Designing a minibinder against a DUF2147 protein

Our target is a DUF2147 domain-containing protein from Gammaproteobacteria.

Its sequence, possibly one domain of the protein, is: MKYLISLALTLFPISSFAMVDEYQLEQLIGWTLLESKQIEGYITESGERSDDFEGCDFDMRVFFTDGTTVTCNSYGYQYAFMPKALIFGKSVNYKGKQFTLYKMLVQNQLYDIN

We start from a helical minibinder of 76 residues: NNLTEEEYEQFIANQLQKSQSNEVVEYVDKYISEFTREDIKEVKRALDAYARSGGSPEAFEEFKRQVEEIRRRRQQ

The site on the target spans strands carrying Y94, K97, F99, L101, D59 and D112, together with loop residues such as F58, N73 and K95. Every structure here is a model, and every effect on binding is computed from those models rather than measured. Each round mutates the best design so far, which we call the incumbent. Mutated positions always belong to the binder.

Round 1. The L16->K + R45->Y variant, set against the starting design, is predicted to be a far weaker binder. In helix 1, L16 lies against the target's Y94, F99 and L101, while in helix 3, R45 pairs with the target's D57 and rests on F58. The variant has no reliable placement. A charge among hydrophobic groups and a lost salt bridge are both plausible costs.

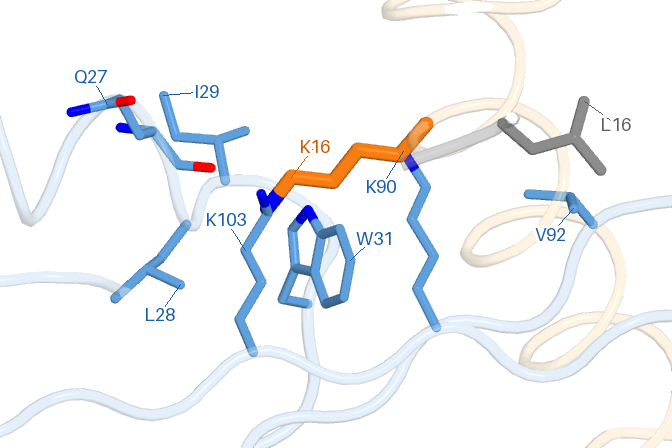
L16->K laid onto the earlier pose near target V92, K90 and K103, with the old side chain gray, the new one orange and target residues blue. Dashes in these pictures mark polar contacts in a single prediction; the text counts only contacts that most of the models share.

Round 2. For L16->I + K41->P, the interface is predicted to bind much worse, and again the model cannot settle on a pose. Isoleucine keeps position 16 hydrophobic but changes its shape. Proline cannot keep K41's salt bridge to target E45 and may disrupt helix 3, so we cannot single out either mutation.

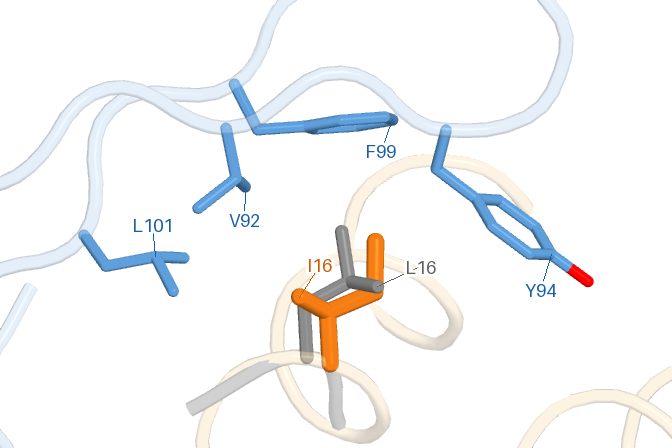
L16->I beside target V92, Y94, F99 and L101.

Round 3. The A49->E change seems to do essentially nothing to predicted binding. Neither side chain at this helix 3 position keeps contact with the target, which probably explains the tolerance. We keep alanine.

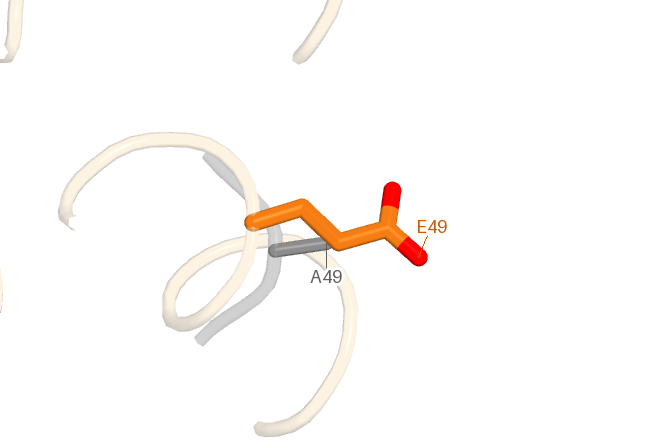
A49->E, with no target residue close enough to draw.

Round 4. L16->K alone likely makes a far looser binder than the incumbent. Leucine's contacts with target Y94, F99 and L101 give way to an uncertain pose. So this mutation suffices for a loss like that of round 1, presumably because burying lysine's charge in that patch is costly.

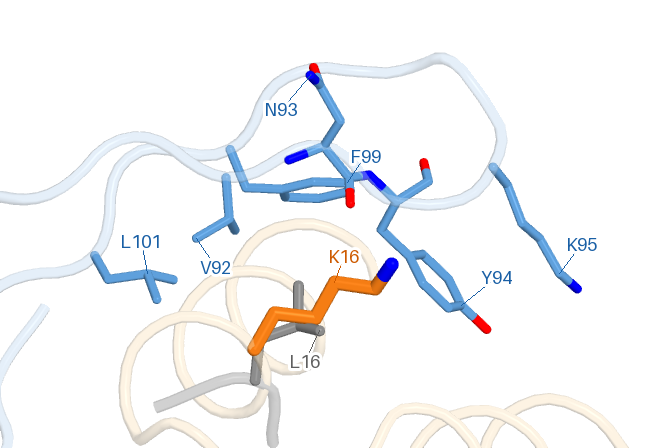
L16->K laid onto the earlier pose near target V92, Y94, F99 and L101.

Round 5. The binder with N22->L + I32->L should bind more avidly, and it becomes the incumbent. Both positions are in helix 2. N22 only grazes target Y94, whereas L22 nestles against V92 and Y94; position 32 has no lasting contact either way. Added hydrophobic contact is an attractive explanation, but neither mutation is tested alone, and the pose moves. Binder A13 now meets F99, Q17 meets N114, and K18 forms a salt bridge with D59, while binder E9 leaves F99 and N14 leaves N73.

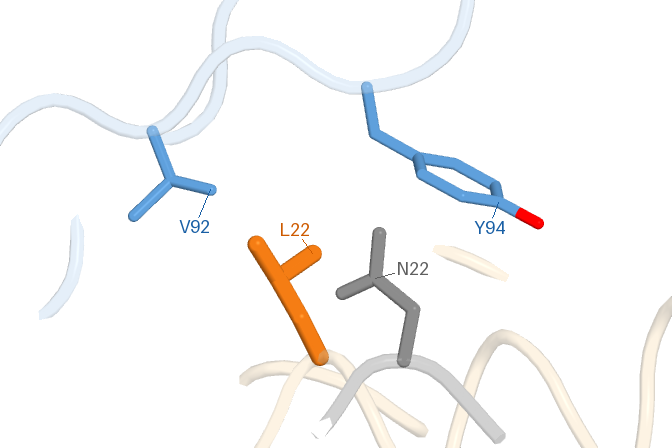
N22->L beside target V92 and Y94.

Round 6. The E9->L variant is predicted to be about equivalent to the incumbent, which stays. In helix 1, E9 both lies along target K97 and pairs with its charge. Leucine keeps only the nonpolar contact, suggesting that this salt bridge contributes little.

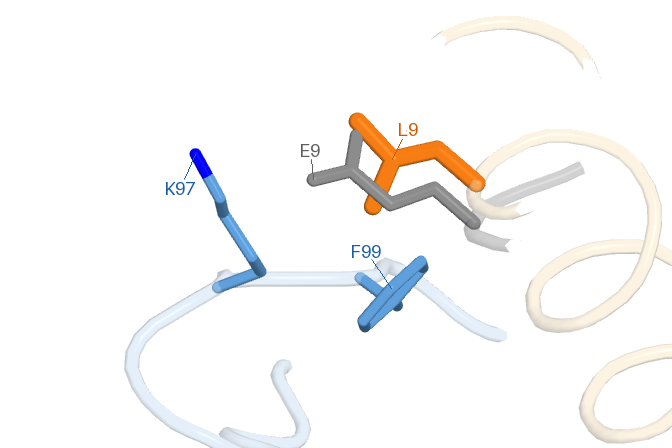
E9->L beside target K97 and F99.

Round 7. With K18->I, the modelled interface binds far worse. This helix 1 lysine pairs with target D59; isoleucine has no charge to offer and merely brushes N73 and D112. The binder also shifts. Its E9 and Q17 pick up F99 and D112, but L16 loses F99, Q17 loses N114, and Q20 loses D112. The salt bridge may help hold the pose.

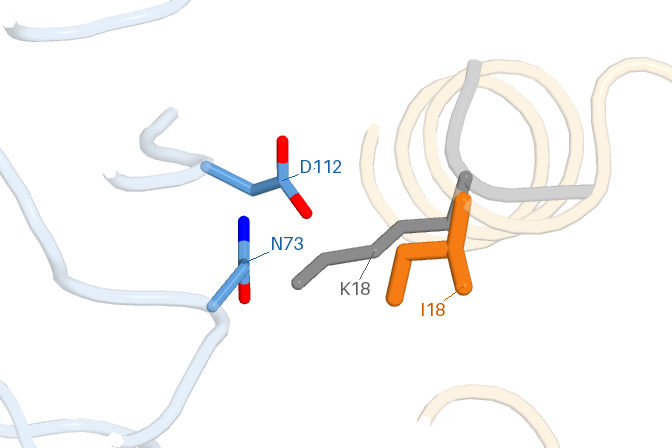
K18->I near target N73 and D112, with the old binder laid onto the new pose.

Round 8. The A13->G + K18->L change seems to hurt predicted binding badly. Glycine gives up most of alanine's contact with target F99 and may loosen helix 1. L18 only skims the target's F58 and N73, and D59 loses its salt bridges to both binder K18 and R52. This fits a need for positive charge at 18, though glycine may share the blame.

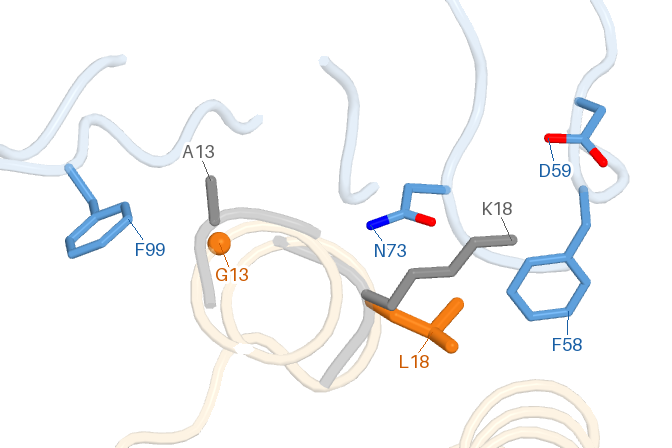
A13->G + K18->L near target F58, D59, N73 and F99.

Round 9. Q20->H + L22->I likely gives a far looser binder. From a loop, Q20 hydrogen-bonds to the backbone of target Y102 and touches D112, while L22 covers V92 and Y94. Histidine and isoleucine may fit those places poorly, but with no trustworthy pose the contacts cannot tell us.

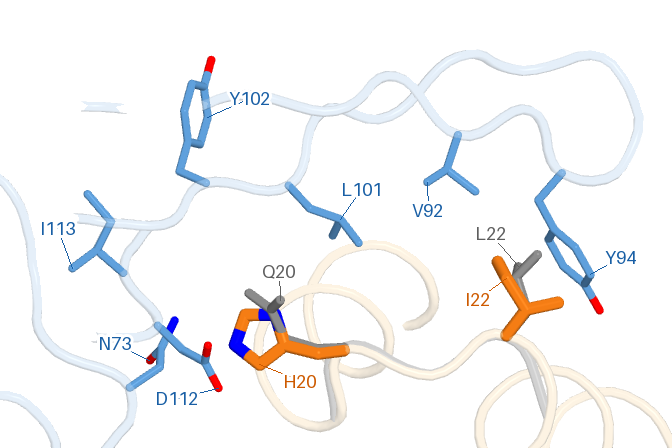
Q20->H + L22->I laid onto the earlier pose near target V92, Y94, Y102 and D112.

Round 10. The binder with K18->Y + V25->L should bind far less avidly, and its placement is unresolved. Tyrosine removes the charge facing target D59, and leucine adds bulk where V25, in helix 2, meets target Y94. The earlier mutations at 18 make the missing charge a suspect, without clearing L25.

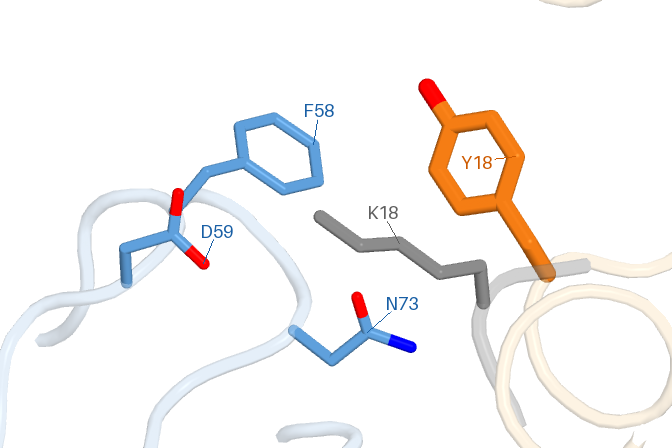
K18->Y beside target F58, D59 and N73.

Round 11. The L16->Y variant is predicted to be a weaker binder than the incumbent. L16 now sits among target V92, F99 and L101, and tyrosine keeps only V92. Binder L22 also loses V92, E26 loses Y94, and R52 loses its salt bridge to D59. The larger ring probably fits poorly and disturbs contacts well beyond its own.

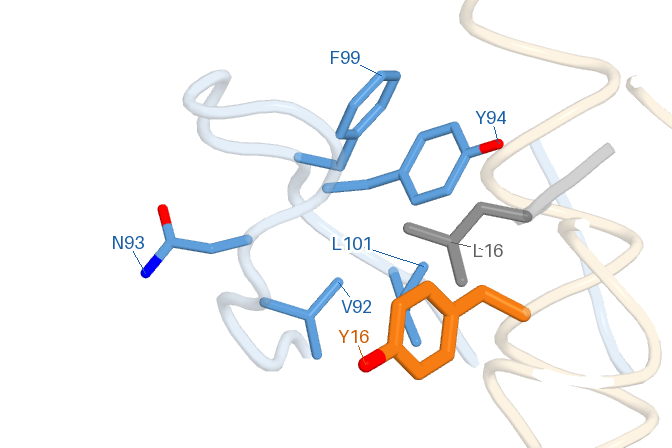
L16->Y among target V92, Y94, F99 and L101.

Round 12. For E26->F + A51->Y, the interface is expected to bind worse. In helix 2, position 26 trades target Y94 for K95; in helix 3, position 51 loses its faint contact with target F58. The pose slides, bringing binder Q10 to N114, L16 to Y94 and Q17 to D112. It also breaks K18's salt bridge with D59, Q17's contact with N114 and Q20's with D112, and those losses may outweigh the gains.

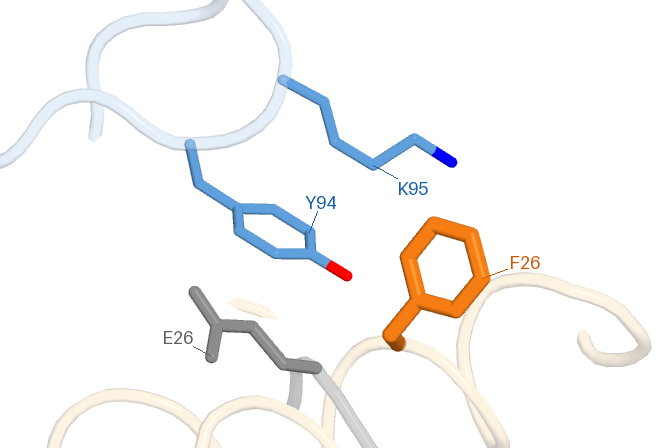
E26->F beside target Y94 and K95.

Round 13. The I12->Y + E26->I change seems to hurt greatly, leaving no dependable model of the complex. In the incumbent, I12 of helix 1 lies against target Y94 and F99, and E26 also leans on Y94. Tyrosine could crowd these rings, but the two mutations are confounded.

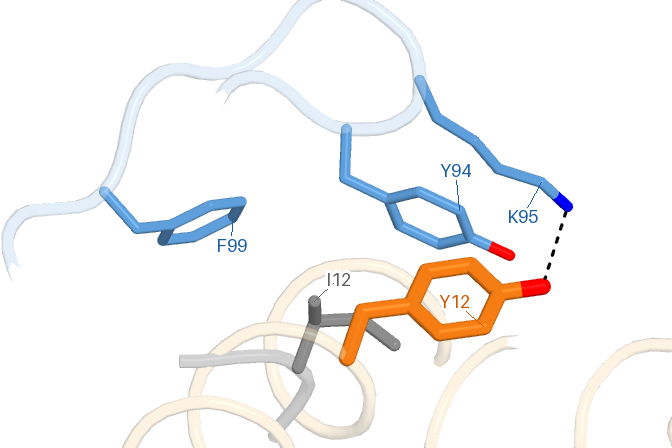
I12->Y beside target Y94, K95 and F99.

Round 14. G55->R likely makes a tighter binder, and we carry it forward. The glycine, in a loop after helix 3, has no steady partner on the target. Arginine reaches across to hydrogen-bond with both the backbone and side chain of target N73 and to form a salt bridge with D112. Its long, positive side chain appears well matched to this polar, acidic spot.

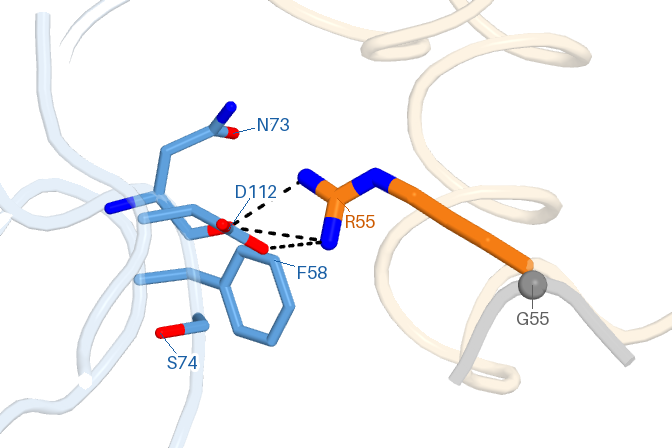
G55->R near target F58, N73, S74 and D112.

Round 15. The binder with I12->N + R52->I should bind much less avidly than the incumbent. N12 loses target Y94 and hardly reaches F99. In helix 3, I52 keeps arginine's contact with target F58 but not its salt bridge to D59. Binder Q17 gains a hydrogen bond to the T100 backbone, and binder D48 no longer sits near the like-charged D59, yet these evidently do not compensate. Either mutation could drive the loss.

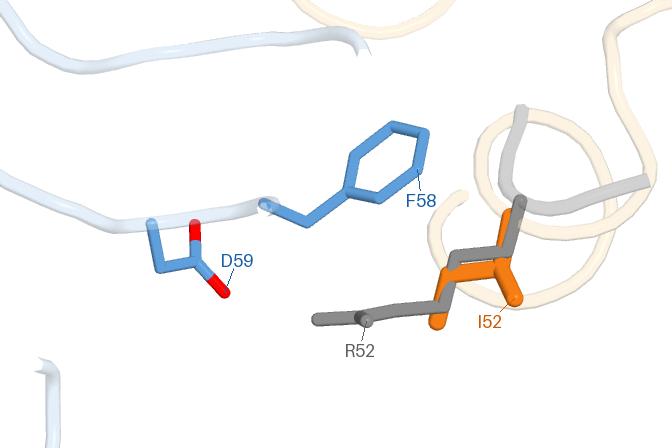
R52->I beside target F58 and D59.

Round 16. The K18->I variant, now made with R55 present, is predicted to be a weaker binder. The salt bridge to target D59 goes, leaving a glancing contact with N73, although binder D48 again escapes its closeness to D59. The penalty is smaller than in round 7, perhaps because R55 supplies another anchor.

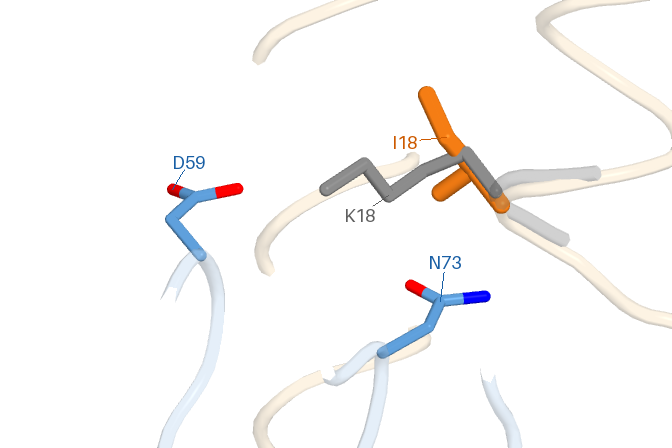
K18->I beside target D59 and N73.

Round 17. With E9->L on the present incumbent, the modelled interface binds about the same. As before, leucine stays against target K97 without the salt bridge, and the mutation is not kept.

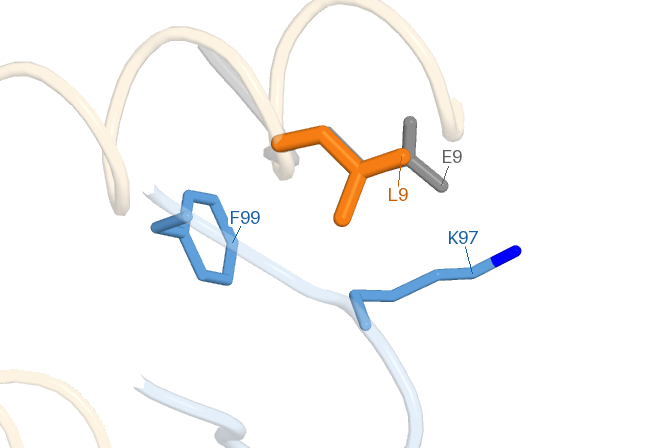
E9->L near target K97 and F99.

Round 18. The E9->L + A13->N change seems to help predicted binding, and both mutations enter the incumbent. L9 again keeps only nonpolar contact with target K97, and N13 rests against target F99 as alanine does. Elsewhere, binder E5 gains a salt bridge to K97, and Q17 a hydrogen bond to the T100 backbone. Since E9->L alone is neutral, the difference points to N13, at least alongside L9. Its own contacts do not explain the gain, which may come through its neighbours in helix 1.

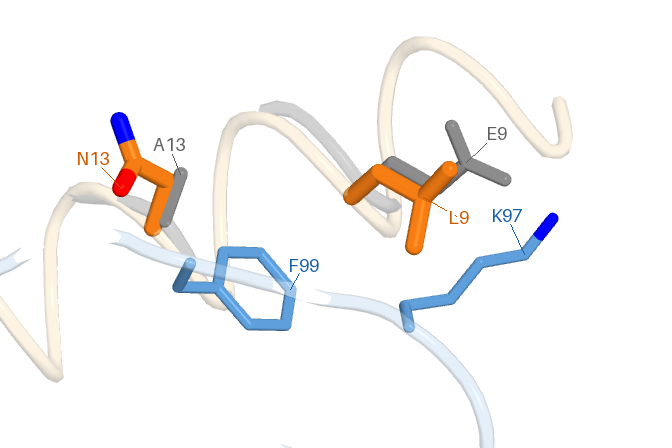
E9->L + A13->N beside target K97 and F99.

Round 19. Q17->D + R55->Y likely makes a far looser binder. Q17 makes backbone hydrogen bonds with target N73 and T100 and touches N114; the shorter aspartate just lies against L101. Y55 gives up arginine's bonds to target N73 and D112. Binder L9 gains F99, but the polar losses probably dominate, and we cannot divide them between the mutations.

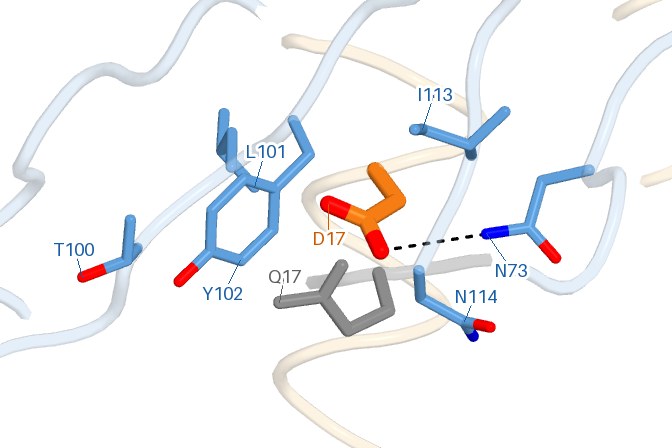
Q17->D near target N73, T100, L101 and N114.

The best design overall is that of round 18, carrying E9->L + A13->N + N22->L + I32->L + G55->R. It is predicted to bind far better than the start, with a confidently modelled interface.

Its sequence is: NNLTEEEYLQFINNQLQKSQSLEVVEYVDKYLSEFTREDIKEVKRALDAYARSGRSPEAFEEFKRQVEEIRRRRQQ

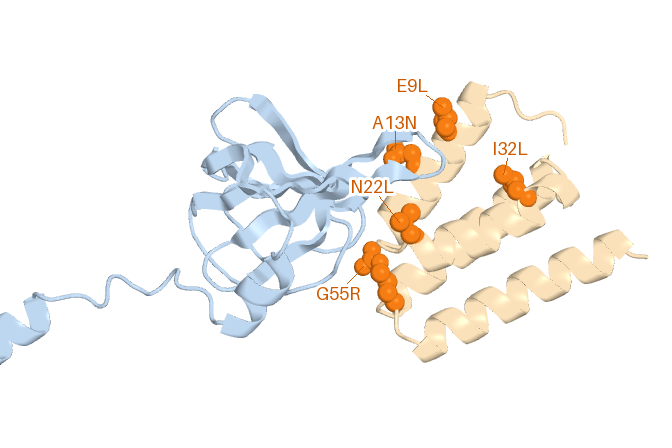
The final complex, with the target pale blue, the binder pale orange and side chains that differ from the start as orange spheres.

So what does this target want? The predictions favor moderately sized hydrophobic side chains over its V92, Y94, F99 and L101, supplied by binder I12, L16, L22 and V25. The evidence is clearest for leucine at 16, where lysine and tyrosine each lower predicted binding on their own. Binder E26 and D29 also flank target Y94, with D29 pairing with K95.

Beside that patch, the predictions favor long, positive side chains: binder K18 and R52 facing target D59, and R55 reaching N73 and D112. Single mutations support K18 and R55, while the case for R52, and for the glutamines at 17 and 20, rests on contacts and paired mutations. N13 is favored alongside L9, and positions 9 and 49 tolerate the substitutions tried. What the models advise against is putting charge or an aromatic ring at 16, or giving up the positive charges that face the target's aspartates.